# Substitutions in an antibody Fv against ATP synthase subunit epsilon

The target was F0F1 ATP synthase subunit epsilon from an Alphaproteobacteria bacterium.

Target sequence: MTKLQFELVSPEGSVLSAQVDSVRVPSSEGEFGALARHSPLMAIIATARDADSPVILEVSNDGTISQYQIEGGFVDVTPLSVSVLATQITKL

Starting Fv: VH: EVQLQQSGPELVKPGASVKMSCKASGYILAIKPMHWVKQKPGQGLEWIGYIYAFFDTIKYNEKFKGKATLTSDKSSSTAYMELSSLASEDSAVYYCARAMFGFIMDYWGQGTLVTVSA VL: NIMMTQSPSSLAVSAGEKVTMSCKSSQSLFDSKNNKNLLAWYQQKPGQSPKLLIYWASTRQSGVPDRFTGSGSGTDFTLTISSVQAEDLAVYYCHQNYSGHTFGGGTKLEIK

Computed backbone of the complex, before any changes:
């Protein structure tokens, strides 16, 4: 199975730079998107409506799912890479 | 297609300043770092710094602090570098280069020649 | 500061020959957090801007021919061109981004 290069970047630097199986990124259109091995895409990551509805990025690798709460983000998708930029990132 | 179009050559006097541009197309300038690199005639490459507009982050090589000032304009998709107090050692070609992941320079502009003539 | 030393400074070969050039860093470029050697190779043809060939020591950039191979780890890295072609006339630079950014002095490749 082809791995995808995933970059998770904050103002302080790289939070994660790894080959992963897939990434699930919520978009500003109010919908979750599965963003892995897809056509090129650039999108604004959804903004949380309130404290009870956080924006969650999911990273799947080798059967393990990692979750990150993110704020103020942007996603850039290429055929072999996904970059997520966010102003605040908290690993859950 | 990603392209970086740099401004034309500059012939300047010692002590002057010059501001050069790097217009990005084919991607959103703010979401990737923009590096600047110096190459004196017949010599190697020297990193000046980068600007990462999405985060309002600018990093400089210590050698170029006070010499180079990096800015960008998101609305015009253009990065700028200003060189101050020019001297003969500042005569060089200056490249802008886009970063891909890992701060690796995947696309380069064509270079701006700066000639400082006494 | 990380020093980057390339050798040889120049070489000339006939088309079709194998070429190997060396890049050594003053300290390890291995990033254990991301399991990567933070070393890249750039090609600069006469009168042109640099072009990325290899990143993370051994990963070819899209569009780079198979004859270009990067290898090595830690402090010792090699760029190999398995069968040199006329268009490979260039200066080749290694580059580290483990701590700041430093380019090697370059290896000039000429084709006889």
């Amino acid at each position: 199975m082809t791995k995808l290069q995933f970059e998770l970047v904050s103002p302080e630097g790289s939070v994660l730079s790894a080959q992963v199986d897939s990434v699930r990124v919520p978009s500003s259109e109010g919908e979750f998107g599965a963003l892995a091995r897809h056509s090129p895409l650039m999108a604004i990551i959804a903004t949380a409506r309130d404290a009870d509805s956080p924006v969650i990025l999911e990273v799947s690798n080798d059967g393990t799912i990692s979750q990150y709460q993110i704020e103020g983000g942007f996603v850039d998708v290429t055929p072999l890479s996904v970059s997520v930029l966010a102003t605040q990132i908290t690993k859950l | 297609e990603v392209q970086l179009q740099q401004s034309g050559p500059e012939l300047v006097k010692p002590g002057a300043s010059v501001k050069m541009s790097c217009k990005a197309s084919g991607y959103i300038l703010a979401i990737k770092p923009m590096h600047w690199v110096k190459q004196k005639p017949g010599q190697g490459l020297e990193w000046i710094g980068y600007i990462y507009a999405f985060f309002d982050t600018i990093k400089y090589n210590e050698k170029f602090k006070g010499k180079a000032t990096l800015t960008s304009d998101k609305s015009s998709s253009t990065a700028y570098m200003e060189l101050s107090s020019l001297a003969s050692e500042d005569s060089a070609v200056y490249y802008c280069a886009r970063a891909m992941f890992g701060f690796i320079m995947d696309y380069w502009g064509q270079g701006t020649l700066v000639t400082v003539s006494a | 500061n990380i020093m980057m030393t390339q050798s040889p400074s120049s070489l000339a070969v006939s088309a079709g020959e194998k070429v190997t050039m060396s890049c050594k860093s003053s300290q390890s470029l291995f990033d254990s957090k991301n399991n990567k050697n933070l070393l890249a190779w750039y090609q600069q043809k006469p009168g042109q801007s640099p072009k990325l060939l290899i990143y993370w020591a051994s990963t070819r950039q899209s569009g780079v021919p198979d004859r270009f191979t990067g290898s090595g780890s830690g402090t010792d890295f090699t760029l190999t061109i398995s069968s040199v072609q006329a268009e490979d006339l260039a200066v080749y630079y290694c580059h580290q981004n483990y701590s700041g950014h430093t380019f090697g002095g370059g290896t000039k490749l000429e084709i006889k």

All structures and changes in binding were predicted rather than measured.

## The heavy-chain loops and light CDR1

Round 1 combined heavy p.Ile28Leu and p.Phe55Tyr with light p.Asn34Arg (numbered sequentially along each chain). Heavy Ile28 had contacted target Met42 and Phe74, heavy Phe55 had covered target Val9, Ser10, Pro11 and Leu85, and light Asn34 had hydrogen-bonded to the target Ser17 backbone. After these substitutions, the binder was predicted to bind far more loosely, and the starting design remained the running best. No reliable pose emerged, although an added hydroxyl may have suited the largely nonpolar patch poorly.

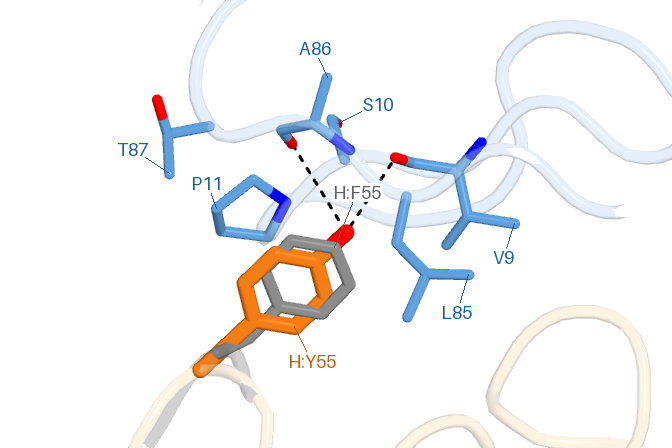
Heavy p.Phe55Tyr is shown with the old side chain gray, the new one orange and target residues, including Val9, Pro11 and Leu85, blue. The close-ups each come from a single predicted structure, whose polar contacts are dashed; the discussion ignores those that don't recur across predictions.

Round 2 introduced heavy p.Met100Phe with light p.Asn34His and p.Lys36Asn. Heavy Met100 had lacked a stable contact, light Asn34 had held target Ser17, and light Lys36 had grazed target Gln5 and Gln19. As for binding, the prediction was tighter, and all three substitutions entered the running best.

In a shifted pose, heavy Phe100 met target Gln5, light His34 lay against target Ser14 and Leu16, and light Asn36 brushed target Ser17. Heavy Lys32 moved its salt bridge from target Asp76 to Glu7 and hydrogen-bonded to target Ser83, while the heavy Phe101 backbone bonded to target Glu7. The gain may have reflected this broader rearrangement.

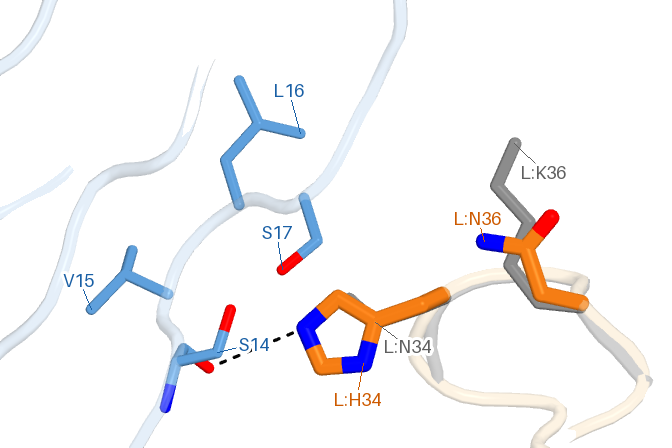
Light p.Asn34His and p.Lys36Asn appear beside target Ser14 to Ser17, with the old binder laid onto the new pose.

Round 3 tested heavy p.Ile31Leu and p.Phe54Val with light p.Lys33Gln. Both heavy residues had rested on target Phe74 and Leu85, with heavy Ile31 also reaching target Asp76, while light Lys33 had skimmed target Ser14. Our calculations indicated that the set strongly disfavored complex formation, and it was dropped. The binder could not be placed reliably. Valine was possibly too short to replace the aromatic ring.

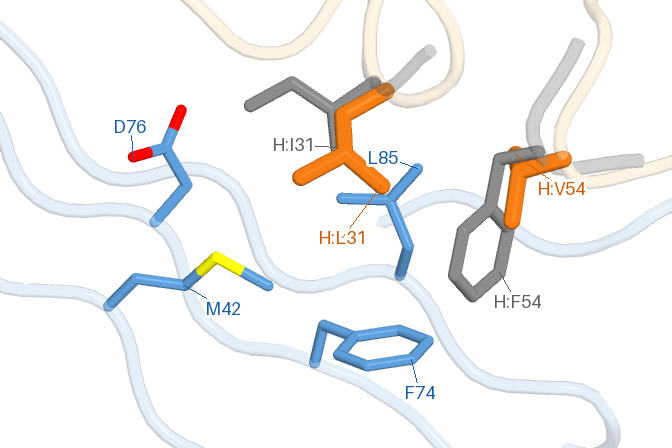
Heavy p.Ile31Leu and p.Phe54Val are shown with target Met42, Phe74, Asp76 and Leu85.

Round 4 comprised heavy p.Phe100Ile and light p.His34Asp and p.Tyr55His. Heavy Phe100 had touched target Gln5, light His34 had touched target Ser14 and Leu16, and light Tyr55, a framework residue, had hydrogen-bonded to target Gln19. When modeled, the combination appeared to leave binding about unchanged, so the running best stood. Heavy Ile100 only grazed target Glu7, but light Asp34 bonded to the target Ser17 backbone and light His55 to target Gln5. New hydrogen bonds may have offset the lost packing.

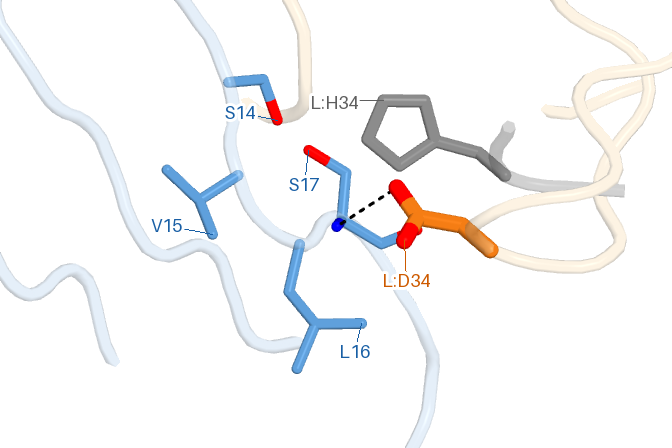
Light p.His34Asp is shown beside target Ser14 to Ser17.

## Heavy CDR3 and the hydrophobic face

Round 5 made heavy p.Tyr52Phe, p.Ala99Gly and p.Phe101Leu. Heavy Tyr52 had contacted target Val9 and Leu85, and heavy Ala99 had no persistent partner. Heavy Phe101 had lain against target Gln5, Phe6, Glu7 and Ser17. Binding was examined for this variant, and the predicted result was a gain over the running best, which it replaced.

Heavy Phe52 kept the same partners, and heavy Gly99 still had none. Heavy Leu101 touched target Gln5 and bonded through its backbone to target Glu7 and Ser17, while the heavy Gly102 backbone gained a bond to target Glu7. Smaller side chains perhaps let the loop settle against the target strands, though no substitution was isolated.

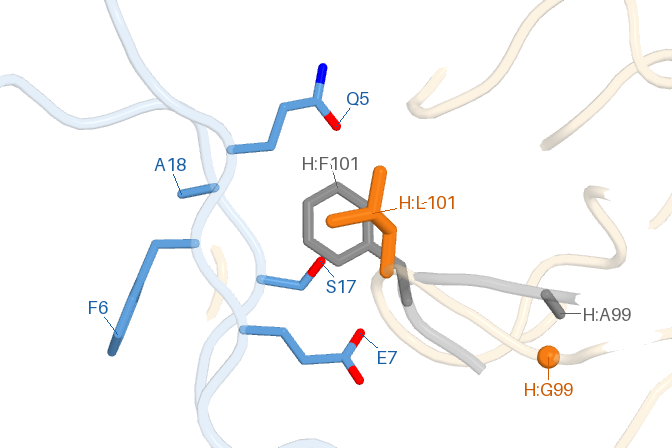
Heavy p.Phe101Leu and p.Ala99Gly appear with target Gln5, Phe6, Glu7 and Ser17.

Round 6 paired heavy p.Ile31Tyr with p.Gly102Tyr. The isoleucine had contacted target Phe74, Asp76 and Leu85, and the glycine backbone had bonded to target Glu7 and Ser17. After both substitutions, the binder was expected to bind more loosely, and neither was kept. Heavy Tyr31 no longer reached target Asp76, and heavy Tyr102 touched target Ser14 but lost the bond to target Ser17. The bulky rings may have disturbed the fit.

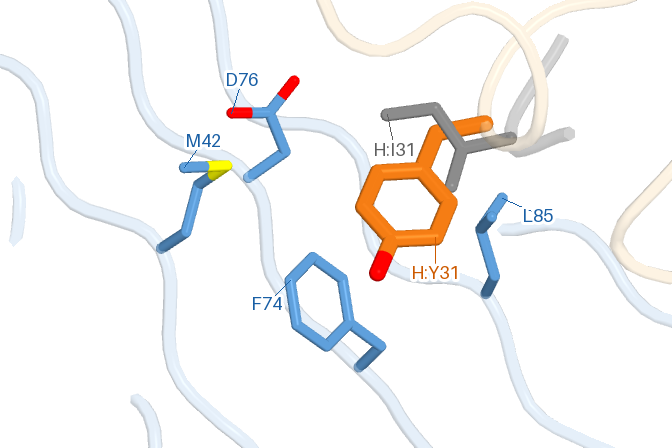
Heavy p.Ile31Tyr is shown with target Met42, Phe74, Asp76 and Leu85.

Round 7 combined heavy p.Ile31Leu, p.Phe55Lys and p.Phe100Asp. Heavy Ile31 had contacted target Phe74, Asp76 and Leu85, heavy Phe55 had spanned target Val9 to Pro11 and Leu85 to Thr87, and heavy Phe100 had touched target Ser81. Regarding this variant, predicted binding was far looser, leaving the running best unchanged. No dependable pose was found, but placing charges where aromatic rings had packed was plausibly costly.

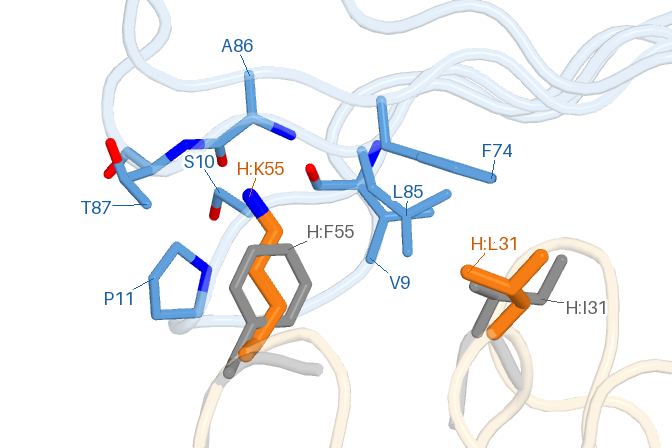
Heavy p.Phe55Lys and p.Ile31Leu are laid onto the earlier pose near target Val9, Pro11, Phe74 and Leu85.

Round 8 tested heavy p.Phe55His and p.Gly102Gln. The phenylalanine had covered the target patch around Val9, Pro11 and Leu85, and the glycine had bonded to target Glu7 and Ser17. Our calculations indicated that the pair greatly disfavored complex formation, and it was discarded. The new contacts were unresolved. Histidine, although aromatic, may have been too polar for that patch.

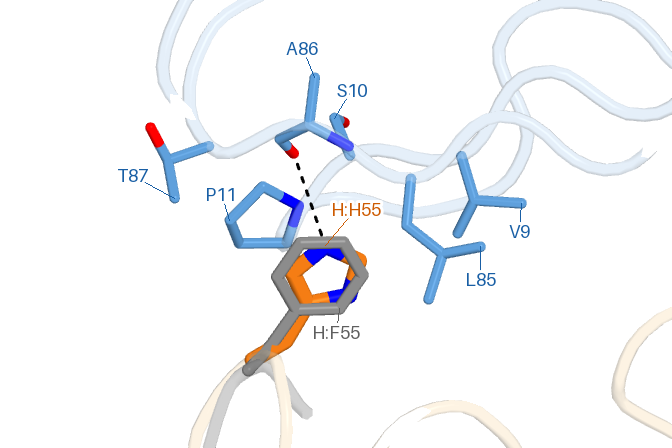
Heavy p.Phe55His appears with target Val9 to Pro11 and Leu85 to Thr87.

Round 9 introduced heavy p.Gly102Asn and p.Phe103Met. The glycine had bonded to target Glu7 and Ser17, and the phenylalanine had rested on target Val9, Gly13 and Ser14. In the model, the pair appeared to enhance binding, and both joined the running best.

Heavy Asn102 preserved the backbone bonds and added packing against target Ser14, whereas heavy Met103 made no lasting contact. Heavy Ile28 regained target Phe74, heavy Phe100 regained target Gln5, and light Lys33 bonded to the target Ser14 backbone. Either substitution could have helped the surrounding loops to seat better.

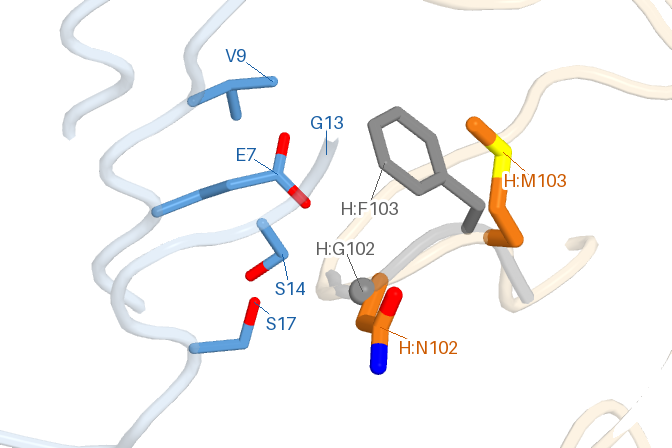
Heavy p.Gly102Asn and p.Phe103Met are shown with target Glu7, Val9, Gly13, Ser14 and Ser17.

## The loops around the target's N-terminal strands

Round 10 joined heavy p.Phe55Val and p.Asn102Tyr with light p.Lys33Phe. Heavy Phe55 had covered target Val9 to Pro11 and Leu85, heavy Asn102 had engaged target Glu7, Ser14 and Ser17, and light Lys33 had held target Ser14 and Val15. When binding was examined, the computed result was a large loss relative to the running best, which was retained. Without a credible pose, lost hydrophobic cover and crowding near target Ser14 remained only possible causes.

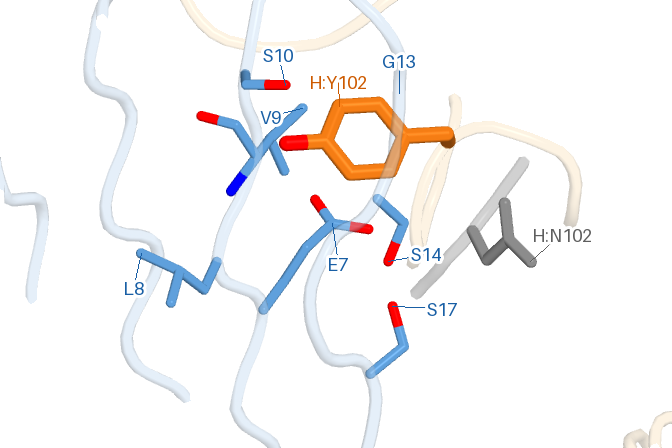
Heavy p.Asn102Tyr is laid onto the earlier pose near target Glu7, Val9, Ser14 and Ser17.

Round 11 made heavy p.Phe100Met and p.Leu101Val with light p.His34Asn. Heavy Phe100 had contacted target Gln5, Glu7 and Ser81, and heavy Leu101 target Gln5 and Glu7. Light His34 had hydrogen-bonded to target Ser14 and touched target Leu16 and Ser17. After these substitutions, predicted binding was much looser, and none was carried forward.

Heavy Met100 merely brushed target Glu7, and heavy Val101 kept its backbone bond but lost target Gln5. Light Asn34 bonded to the target Ser17 backbone instead of Ser14. Reduced packing around target Gln5 probably contributed.

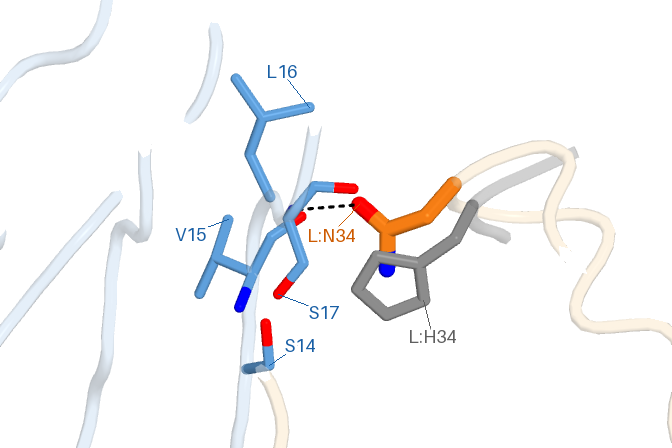
Light p.His34Asn is shown beside target Ser14 to Ser17.

Round 12 comprised heavy p.Phe54Ile, p.Leu101Trp and p.Asn102Asp. Heavy Phe54 had rested on target Phe74 and Leu85, while the CDR3 pair had engaged target Gln5, Glu7, Ser14 and Ser17. For this combination, modeled binding was far looser, and the running best stood. No trustworthy pose resulted. Aspartate might have been repelled by target Glu7, but the lost phenyl ring or bulky tryptophan could equally have mattered.

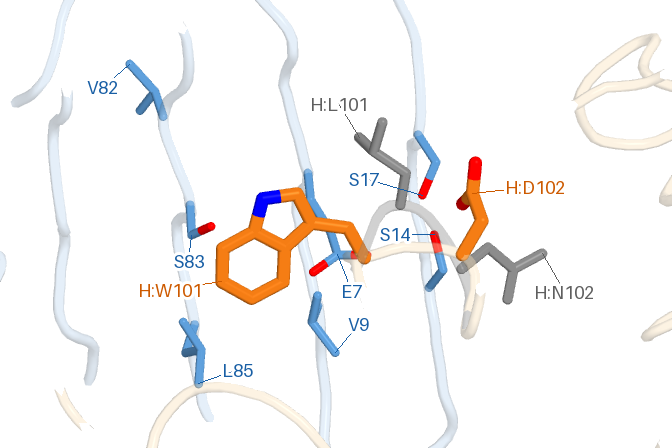
Heavy p.Leu101Trp and p.Asn102Asp are laid onto the earlier pose near target Glu7, Ser14, Ser17 and Ser83.

Round 13 tested heavy p.Phe52Leu, p.Phe55Ile and p.Leu101Phe. Both original rings had contacted target Val9 and Leu85, and the leucine target Gln5 and Glu7. Our calculations indicated that the set strongly disfavored complex formation, and it was not adopted. The pose was uncertain. Because heavy Phe101 had been accommodated earlier, losing the flat CDR2 rings seemed the likelier cause.

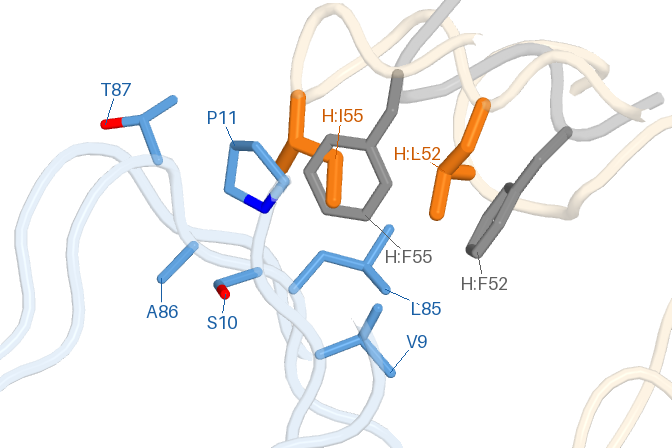
Heavy p.Phe55Ile and p.Phe52Leu appear with target Val9, Pro11 and Leu85.

Round 14 combined heavy p.Phe100Asn and p.Asn102Gln with light p.Thr59Asn. Heavy Phe100 had contacted target Gln5, Glu7 and Ser81, heavy Asn102 had engaged target Glu7, Ser14 and Ser17, and light Thr59 had grazed target Gln19. As modeled, the substitutions appeared to impair binding and were dropped. Neither new asparagine held a stable contact, and heavy Gln102 hydrogen-bonded to target Glu7 and Ser14 in place of the earlier backbone bonds. That exchange apparently did not compensate for the lost aromatic packing.

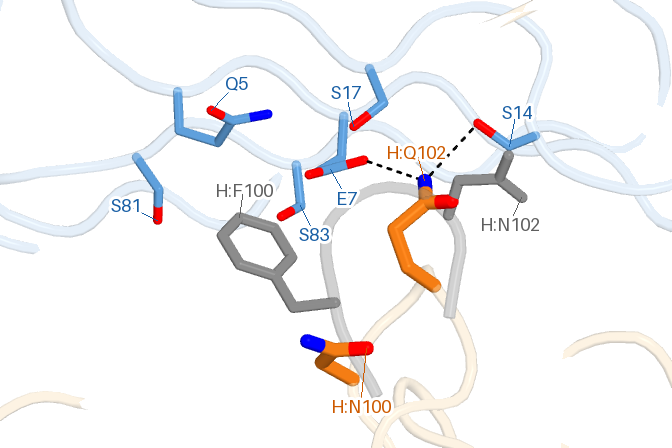
Heavy p.Asn102Gln and p.Phe100Asn are shown with target Gln5, Glu7, Ser14 and Ser81.

Round 15 introduced heavy p.Leu101Arg with light p.Lys33Pro and p.Trp56Tyr. Heavy Leu101 had engaged target Gln5 and Glu7, light Lys33 target Ser14 and Val15, and light Trp56 target Ser17 and Ala18. Binding was examined, and the prediction was a large loss relative to the running best. No reliable pose was available to explain it, although proline could not have donated the lysine's hydrogen bond to the target Ser14 backbone.

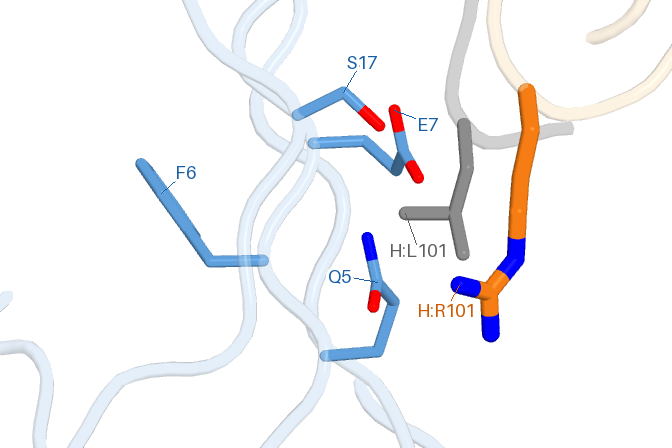
Heavy p.Leu101Arg appears with target Gln5, Phe6, Glu7 and Ser17.

## The whole interface

The round 9 design was best overall, with predicted binding far better than at the start and a moderately confident interface. It carried heavy p.Tyr52Phe, p.Ala99Gly, p.Met100Phe, p.Phe101Leu, p.Gly102Asn and p.Phe103Met, plus light p.Asn34His and p.Lys36Asn.

Final Fv: VH: EVQLQQSGPELVKPGASVKMSCKASGYILAIKPMHWVKQKPGQGLEWIGYIFAFFDTIKYNEKFKGKATLTSDKSSSTAYMELSSLASEDSAVYYCARGFLNMIMDYWGQGTLVTVSA VL: NIMMTQSPSSLAVSAGEKVTMSCKSSQSLFDSKHNNNLLAWYQQKPGQSPKLLIYWASTRQSGVPDRFTGSGSGTDFTLTISSVQAEDLAVYYCHQNYSGHTFGGGTKLEIK

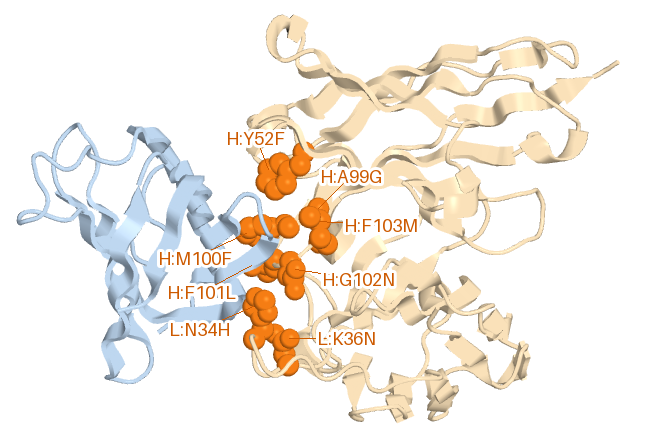
The final complex is shown with the target pale blue, the binder pale orange and side chains differing from the start as orange spheres.

The predictions favored nonpolar cover for target Val9, Pro11, Met42, Phe74 and Leu85, supplied by isoleucines at heavy 28 and 31 and phenylalanines at heavy 52, 54 and 55. Near target Gln5, Glu7 and Ser17, they favored a large hydrophobic residue at heavy 100, followed by heavy Leu101 and Asn102 with their backbones free to hydrogen-bond. Polar side chains completed the interface, with heavy Lys32 bonding to target Ser83, light Lys33 and His34 to target Ser14, and light Tyr55 to target Gln5 and Gln19.

The predictions disfavored replacing heavy Ile31, Phe54 or Phe55, making heavy 100 polar, or placing tyrosine, glutamine or aspartate at heavy 102. Because substitutions always came in groups, each positional preference remained an inference.